# Substitutions in a minibinder against a nucleoside diphosphate kinase regulator

The target is a nucleoside diphosphate kinase regulator from Bacteroidota.

Target sequence: MNNITVTTNDHKRLTALLEFASIKTIMPEIEKLLYNKLIVARALPQESISKHVITMNSRVLLKELSSEREIELTITYPQDANNRERKVSILSPIGIALLGRQVGDQVSWKIPGGTGQFEIVDVRYQPEAVGDFHL

Starting binder sequence: QKSIGLDYIKFYLENGEGFQKIQSLLVDAQAAKKESGGENKEYYEKLIEELKELIKEFEKDLVRAFEKKKRKQ

Co-folded model of the target and the binder:
């Protein structure tokens, strides 16, 4: 089983986002990371995706492996990003690393001066799980 | 114990808003250019190029600021 799962709707929207030339020229590492995730992802209908999978607009609880400290984040499309609400854009290494992973997974990404290493503890809100299919 | 990953997330939440907003504006400008069907081509191309330069500047500043903050801890 592929360990990266996204909804068919999110797959379509994110693929469209990557077709904009500005993403490819300015943020080539972001484009590469998101593109690679989308080509290996298993796309499922929104009604079939496990509630434990991180989808777009999901609120997730992370635990840092080295410190066991926790933080909640929501992953959003760029226009909905809002740092005061802890809503980070999918056009970030954080958002890309989390998309399509599920509860129990360990994720890492490059940061200045090292690597961030986290466990996905819980998906506190997943739109698909509560029928919020319009997001 | 040093918590570099969580420190970066908190730093990004505190300091990355401008970067994320410019990313969003760039996406919007590309969409507007596409929807215009070529109208105002020079305007959109200039706007997009300016946004590209701002993104590069913000990214560099964000990295430098995080590295500076880590040295003070």
């Amino acid at each position: 089983m592929n360990n990266i799962t996204v909804t068919t709707n999110d797959h379509k929207r994110l693929t469209a986002l990557l077709e904009f030339a500005s993403i490819k020229t300015i943020m080539p590492e972001i484009e590469k990371l998101l593109y690679n995730k989308l080509i290996v992802a298993r796309a499922l209908p929104q009604e079939s995706i496990s509630k434990h999978v991180i989808t777009m607009n999901s609120r997730v609880l992370l635990k840092e492996l080295s410190s066991e400290r926790e933080i909640e984040l929501t992953i959003t499309y760029p226009q909905d990003a809002n740092n005061r609400e802890r809503k980070v854009s999918i056009l970030s290494p954080i958002g890309i690393a989390l998309l399509g992973r599920q509860v129990g997974d360990q994720v890492s990404w490059k940061i200045p001066g090292g690597t961030g290493q986290f466990e996905i503890v819980d998906v506190r809100y997943q739109p698909e799980a509560v029928g919020d299919f319009h997001l | 114990q040093k918590s570099i990953g969580l420190d970066y997330i908190k730093f990004y939440l505190e300091n990355g808003e401008g970067f994320q907003k410019i990313q969003s504006l760039l996406v919007d400008a590309q969409a507007a250019k596409k929807e215009s069907g070529g109208e105002n081509k020079e305007y959109y191309e200039k706007l997009i190029e300016e946004l590209k330069e701002l993104i590069k500047e913000f990214e560099k500043d964000l990295v430098r600021a995080f590295e500076k903050k880590k040295r003070k801890q």

All structures and changes in binding described here come from prediction, not measurement.

## Trial 1: L6I

The substitution L6I, in the binder's first helix, is predicted to tighten binding. Leucine rests against target R69 and I71 and makes a backbone hydrogen bond to E64. Isoleucine keeps these contacts and adds packing against target E64 and F118. The two side chains are equal in size, so branching closer to the backbone probably fits the site better. Nearby, binder S3 loses its hydrogen bonds to target E64 and S67, while binder K2 gains a backbone bond to S66. This design becomes the baseline, the running best on which trials are built.

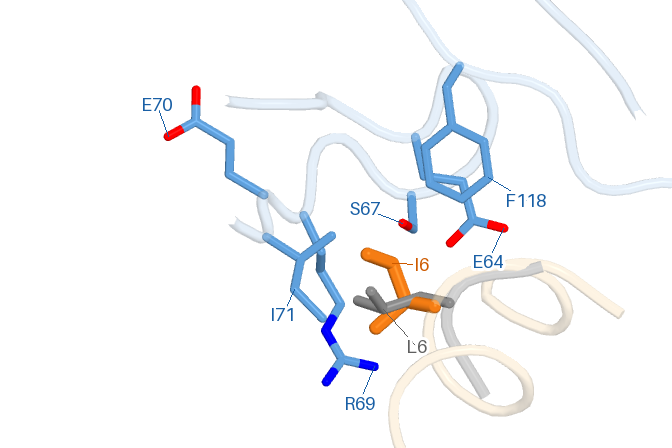
L6I, with the old side chain gray, the new one orange, and target residues including E64, R69, I71 and F118 blue. Each close-up shows one of several predicted models, with close polar atoms joined by dashes; the text counts only contacts that most of the models share.

## Trial 2: S3W and Q23M

Together, S3W and Q23M rank far worse, and the baseline stands. Binder S3, in the opening loop, only grazes the target, whereas Q23, in the first helix, lies against target M27 and hydrogen-bonds to the backbone of L91. Methionine cannot donate that bond, but the variant has no reliable modelled placement, and either substitution could be responsible.

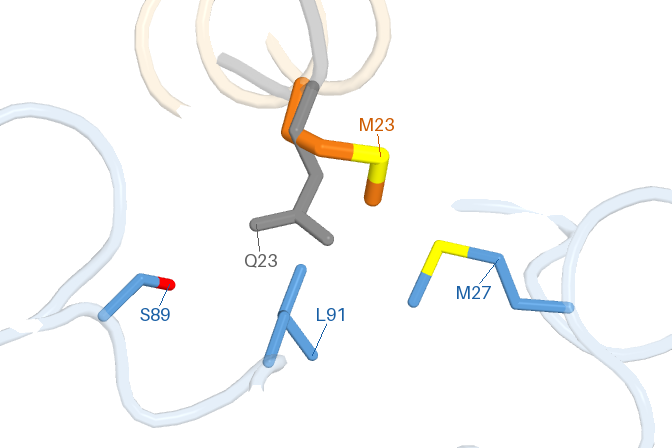
Q23M beside target M27, S89 and L91.

## Trial 3: K2Q and Q23F

The calculation strongly disfavors K2Q with Q23F, and neither is kept. Phenylalanine lacks the amide that bonds to target L91. Binder K2 makes a backbone bond to target S66, which glutamine could in principle preserve. The complex is too uncertain to show what survives.

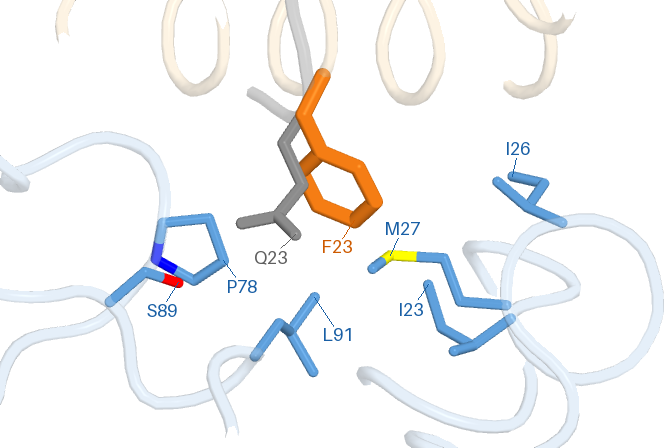
Q23F with target I26, M27, P78 and L91.

## Trial 4: D7H and Q23D

With D7H and Q23D, the binder is predicted to bind much more weakly, so both are dropped. Histidine, being mostly neutral, is a poor replacement in the salt bridge from binder D7 to target R69. Aspartate at position 23 is shorter than glutamine and could bring a charge close to target M27. Both explanations are conjecture, since no dependable structure emerges.

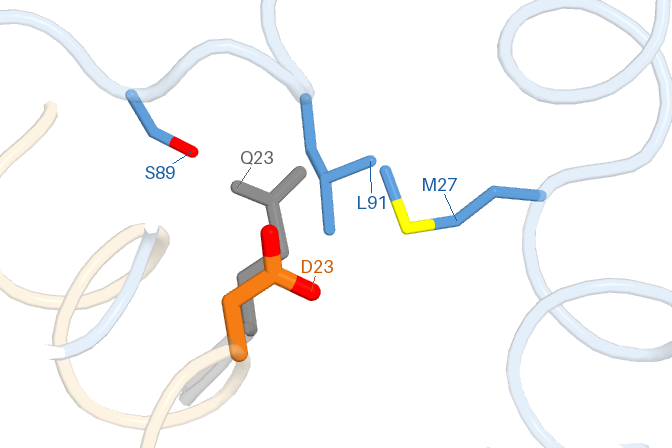
Q23D near target M27, S89 and L91.

## Trial 5: Q23W and Q30L

The pair Q23W and Q30L is predicted to be harmless, ranking about level with the baseline, which stays. Tryptophan gives up the hydrogen bond to target L91 but spreads across I26, M27 and L91. Further along the helix, leucine meets target F20 and S22, where glutamine touched A21 and I26. The bond to L91 is thus dispensable in this setting, perhaps because nonpolar packing compensates.

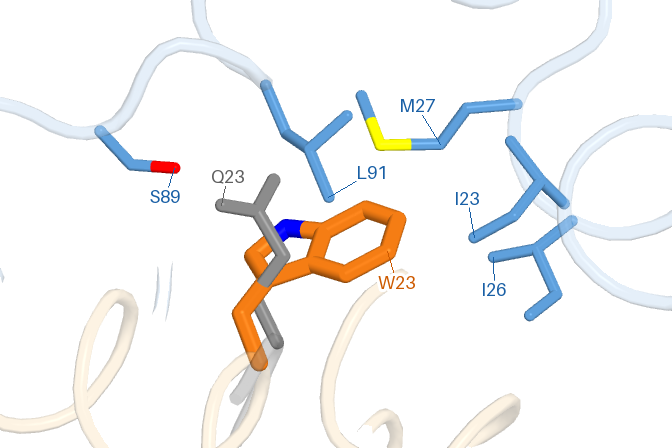
Q23W alongside target I26, M27 and L91.

## Trial 6: E17R and K52N

The modelled interaction gets far weaker with E17R and K52N, and the pair is discarded. In the baseline, binder E17 leans on target N83, and K52, in the second helix, on target I26. One substitution reverses a charge, and the other removes a charge and shortens the side chain. With the variant's placement uncertain, the cause is unresolved.

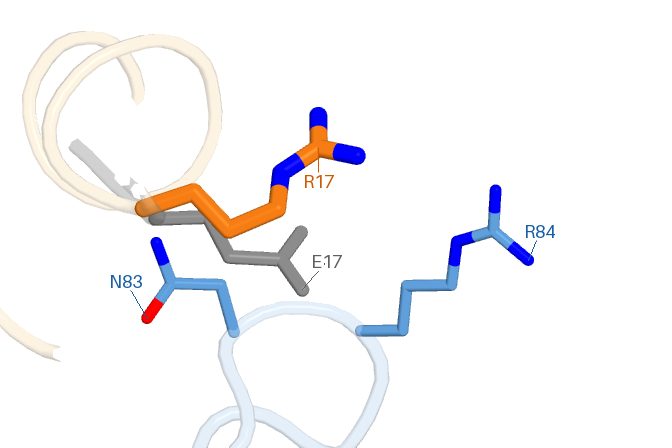
E17R next to target N83 and R84.

## Trial 7: I9L

On its own, I9L ranks worse and is not adopted. Binder I9 sits in a hydrophobic pocket formed by target I71, L73, W109 and F118. Leucine is similarly nonpolar but branches further out, which suggests that the pocket discriminates by shape. No trustworthy model of this complex is available to confirm it.

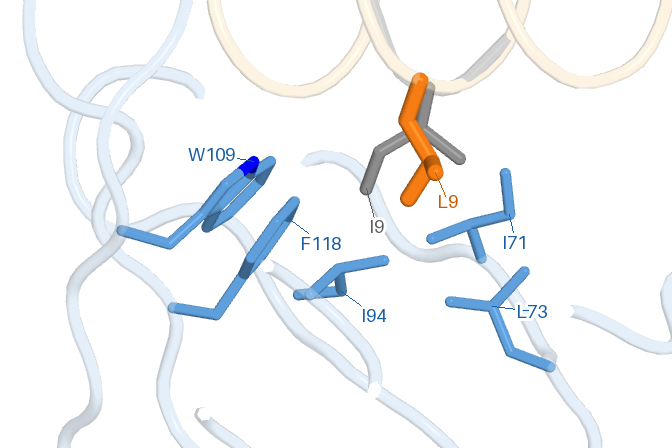
I9L among target I71, L73, I94, W109 and F118.

## Trial 8: K2Y and S3R

Combining K2Y with S3R is predicted to be very harmful, leaving the baseline unchanged. The original loop makes a backbone bond from K2 to target S66, while S3 brushes target E64, S66, S67 and R69. Bulkier residues may crowd this approach, and arginine might be repelled by R69, but the variant cannot be placed with confidence.

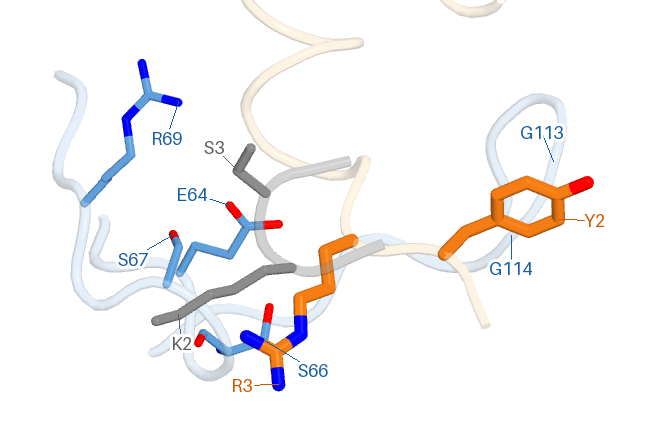
K2Y and S3R, laid onto the earlier design's pose, near target E64, S66, S67 and R69.

## Trial 9: K2L

K2L is disfavored by the calculation, so lysine stays. The backbone hydrogen bond to target S66 persists with leucine, and the contacts do not explain the decline. Lysine's charge or polarity may matter in this loop.

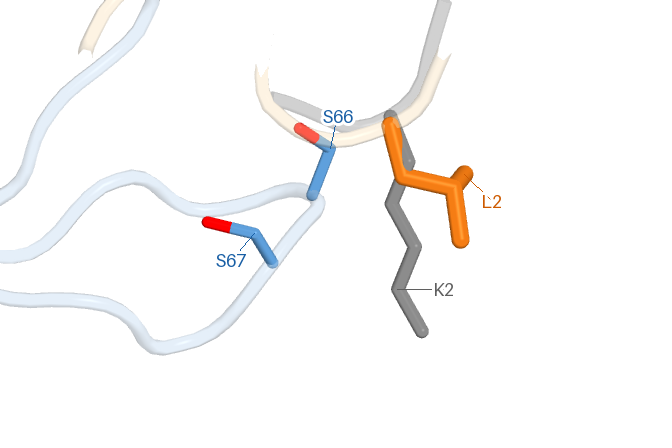
K2L beside target S66 and S67.

## Trial 10: S24A and E67L

The modelled interaction gets stronger with S24A and E67L. Binder S24 only skims target P78 and Q79, whereas alanine settles against P78. In the second helix, E67 has no consistent partner, whereas leucine reaches target P112. Each substitution offers nonpolar surface to a proline ring, and alanine also suits a helix, but their contributions cannot be separated. Binder V27 and Q30 also shift from target A21 to F20, with Q30 leaving I26 and gaining a hydrogen bond to S22. Both substitutions enter the baseline.

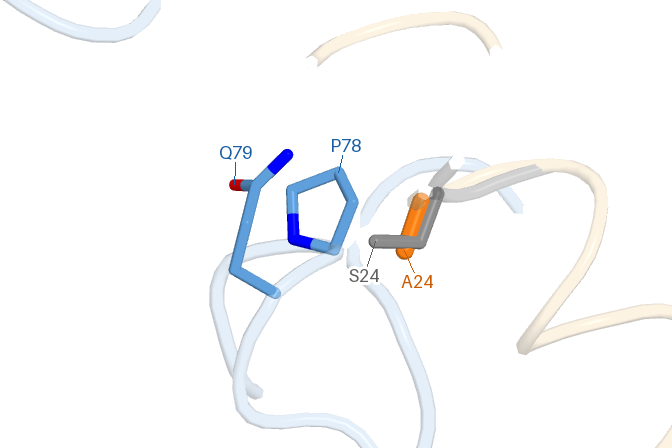
S24A with target P78 and Q79.

## Trial 11: S3P

S3P ranks far worse than the baseline and is set aside. Where serine makes only glancing contact, proline rests on target S67 and forms a backbone bond to R69. However, binder K2 loses its bond and packing with target S66, and binder I6 parts from target I71. Proline restricts the backbone and may reshape the loop at its neighbors' expense.

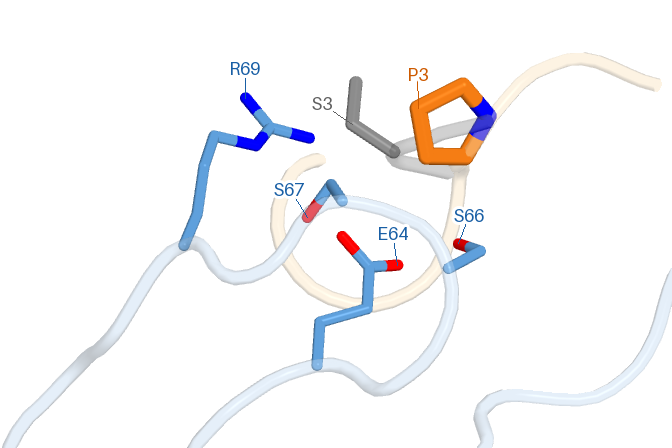
S3P near target E64, S66, S67 and R69.

## Trial 12: Y12F and I48A

A binder carrying Y12F and I48A is predicted to bind more weakly, and neither is retained. Phenylalanine keeps the backbone bond to target N83, while alanine loses the faint contact of I48 with target S22. Binder Q30 also loses its hydrogen bond to S22, and V27 leaves target F20 as binder K34 reaches it. Trimming I48 may unsettle this end of the interface, though the missing tyrosine hydroxyl could also contribute.

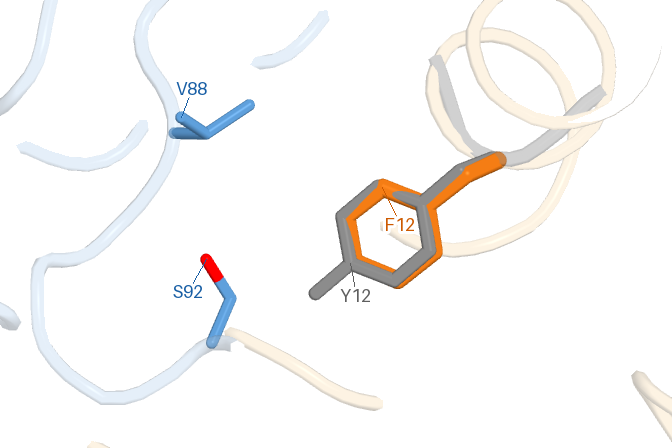
Y12F beside target V88 and S92.

## Trial 13: L13F and Q20K

L13F with Q20K is heavily disfavored by the calculation, and the baseline holds. Binder L13 touches target R86 and makes a backbone bond to N83. Binder Q20 lies on target A81 and hydrogen-bonds to N83 and the backbone of S89. Lysine cannot both donate and accept hydrogen bonds as an amide does, and phenylalanine may be too large. The modelled complex is too doubtful to distinguish these possibilities.

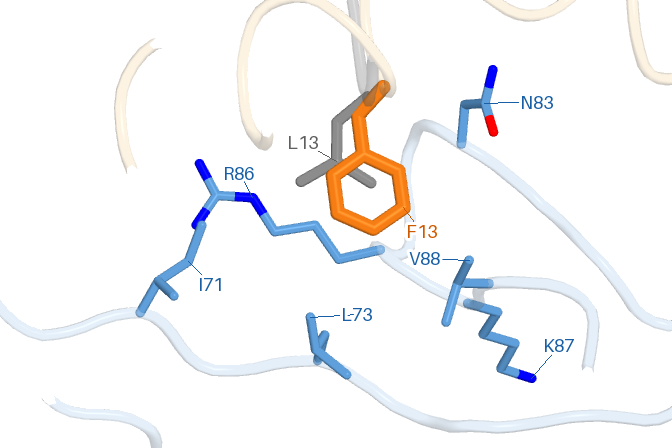
L13F among target I71, L73, N83 and R86.

## Trial 14: I9L

Repeated on the current baseline, I9L is predicted to be harmful, so isoleucine remains. This time leucine can be placed, and it meets the same target residues as isoleucine: I71, L73, I94, W109 and F118. Only the packing of binder K2 against target S66 disappears. The contacts explain little, though the repeated result suggests a preference for isoleucine's shape.

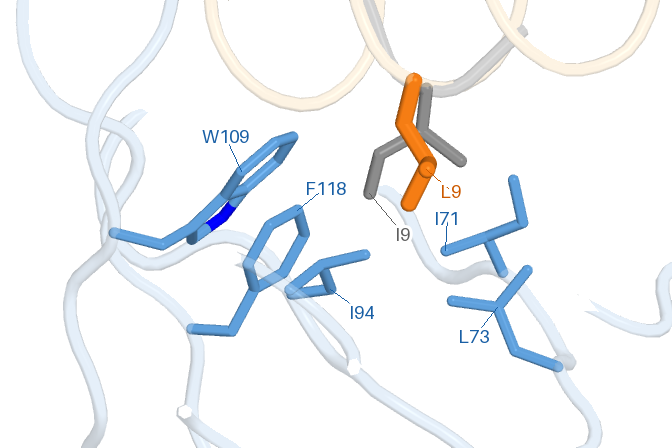
I9L surrounded by target I71, L73, I94, W109 and F118.

## Trial 15: I9T and A24S

I9T and A24S make the modelled interaction much weaker and are not carried forward. Threonine branches like isoleucine but is smaller and would bring a hydroxyl into the hydrophobic pocket. A24S reverses an earlier substitution, removing the alanine that meets target P78. Both plausibly cost nonpolar contact, although the calculation finds no convincing arrangement.

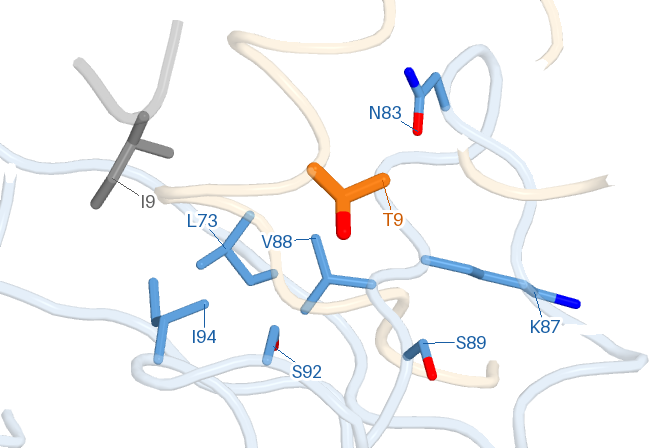
I9T, laid onto the earlier design's pose, with target L73, N83, V88 and I94.

## Trial 16: K2E and I4F

The design with K2E and I4F ranks worse and is dropped. Glutamate retains the backbone bond to target S66 but loses lysine's packing against S66 and S67. Phenylalanine touches target I111 and G113, just as isoleucine does. Contacts also shift further away: binder Q23 gains a hydrogen bond to target S89, and Q30 loses its bond to S22. A preference for lysine would agree with K2L, but I4F may share the blame.

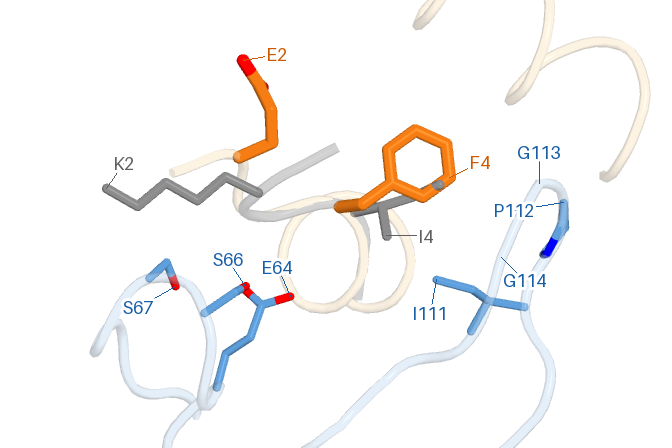
I4F and K2E with target S66, S67, I111 and G113.

## Trial 17: Q30L and V63T

Q30L with V63T is favored by the calculation, and both join the baseline. Leucine stays against target F20 and S22 without glutamine's hydrogen bond to S22, and binder V27 loses contact with F20. Threonine, close to valine in shape, keeps the second helix's contact with target P112. No new contact explains the gain. Leucine may suit the aromatic ring of F20, but Q30L brought no net benefit alongside Q23W, so neither substitution can take sole credit.

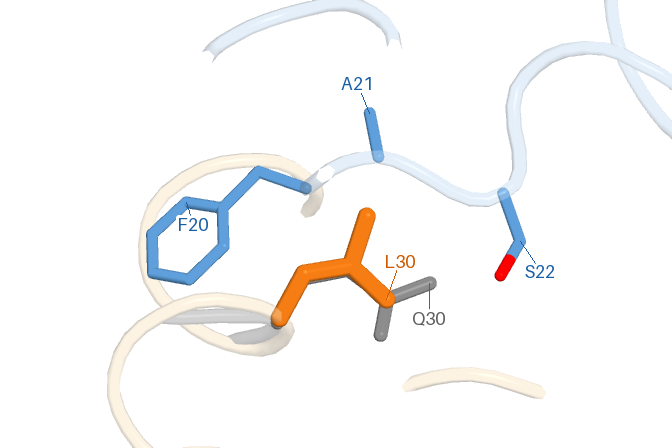
Q30L next to target F20, A21 and S22.

## Trial 18: S3P and Y12F

Binding is predicted to be far weaker with S3P and Y12F, and the baseline is kept. Both original residues touch the target only lightly. Proline now contacts target S66, phenylalanine makes a backbone bond to N83, and binder Q20 and Q23 gain hydrogen bonds. Against this, binder K2 loses its backbone bond to S66, and L13 its packing against N83. Added contacts evidently do not guarantee a better ranking.

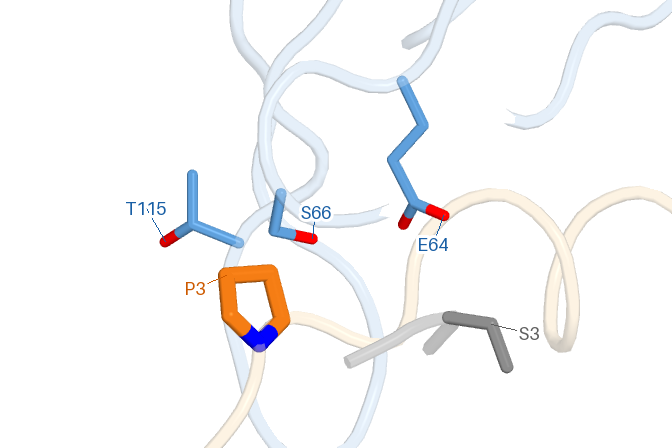
S3P, with the old binder laid onto the new pose, near target E64, S66 and T115.

## Trial 19: S3P

Alone on this baseline, S3P ranks worse, and serine stays. Proline, like serine, scarcely engages the target. Binder I6 gains contact with target E70, but K2 again loses its backbone bond to target S66. That loss accompanies every S3P variant, supporting the inference that proline distorts the loop.

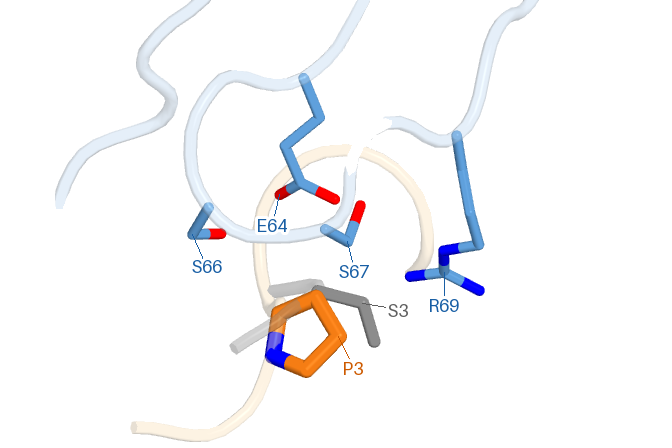
S3P alongside target E64, S66, S67 and R69.

## The resulting design

The best design overall comes from trial 17 and carries L6I, S24A, Q30L, V63T and E67L. It ranks far better than the starting binder, and its interface is predicted with confidence.

Final binder sequence: QKSIGIDYIKFYLENGEGFQKIQALLVDALAAKKESGGENKEYYEKLIEELKELIKEFEKDLTRAFLKKKRKQ

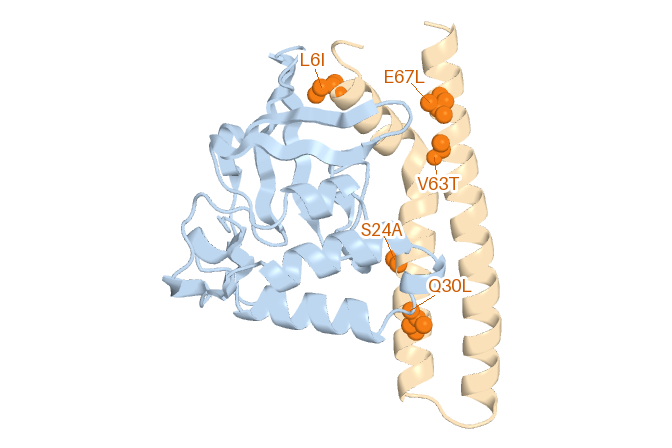
The whole final complex, with the target pale blue, the binder pale orange and the side chains that differ from the start as orange spheres.

## What this target wants from a binder

The predictions favor a first helix anchored by nonpolar side chains of a particular shape. Isoleucine outranks leucine both at binder position 6, against target I71 and F118, and at position 9, in the pocket that also includes L73 and W109. Further along, binder L13, E17 and Q20 gather around target N83, with the Q20 amide supplying hydrogen bonds. Glutamine at position 23 bonds to the backbone of target L91, although tryptophan is tolerated there alongside Q30L.

Paired substitutions support alanine at binder position 24 against target P78, leucine at 30 against F20, and threonine at 63 and leucine at 67 against P112, a proline also covered by binder Y8 and F66. In the opening loop, the predictions favor lysine at position 2 and serine at 3, with the backbone bond to target S66 intact.

The clearest choices to avoid, each disfavored on its own, are leucine at binder positions 2 and 9 and proline at 3. Bulky residues at 3, threonine at 9, charge changes at 7, 17 or 20, and methionine, phenylalanine or aspartate at 23 also call for caution, though their poor predictions all come from pairs.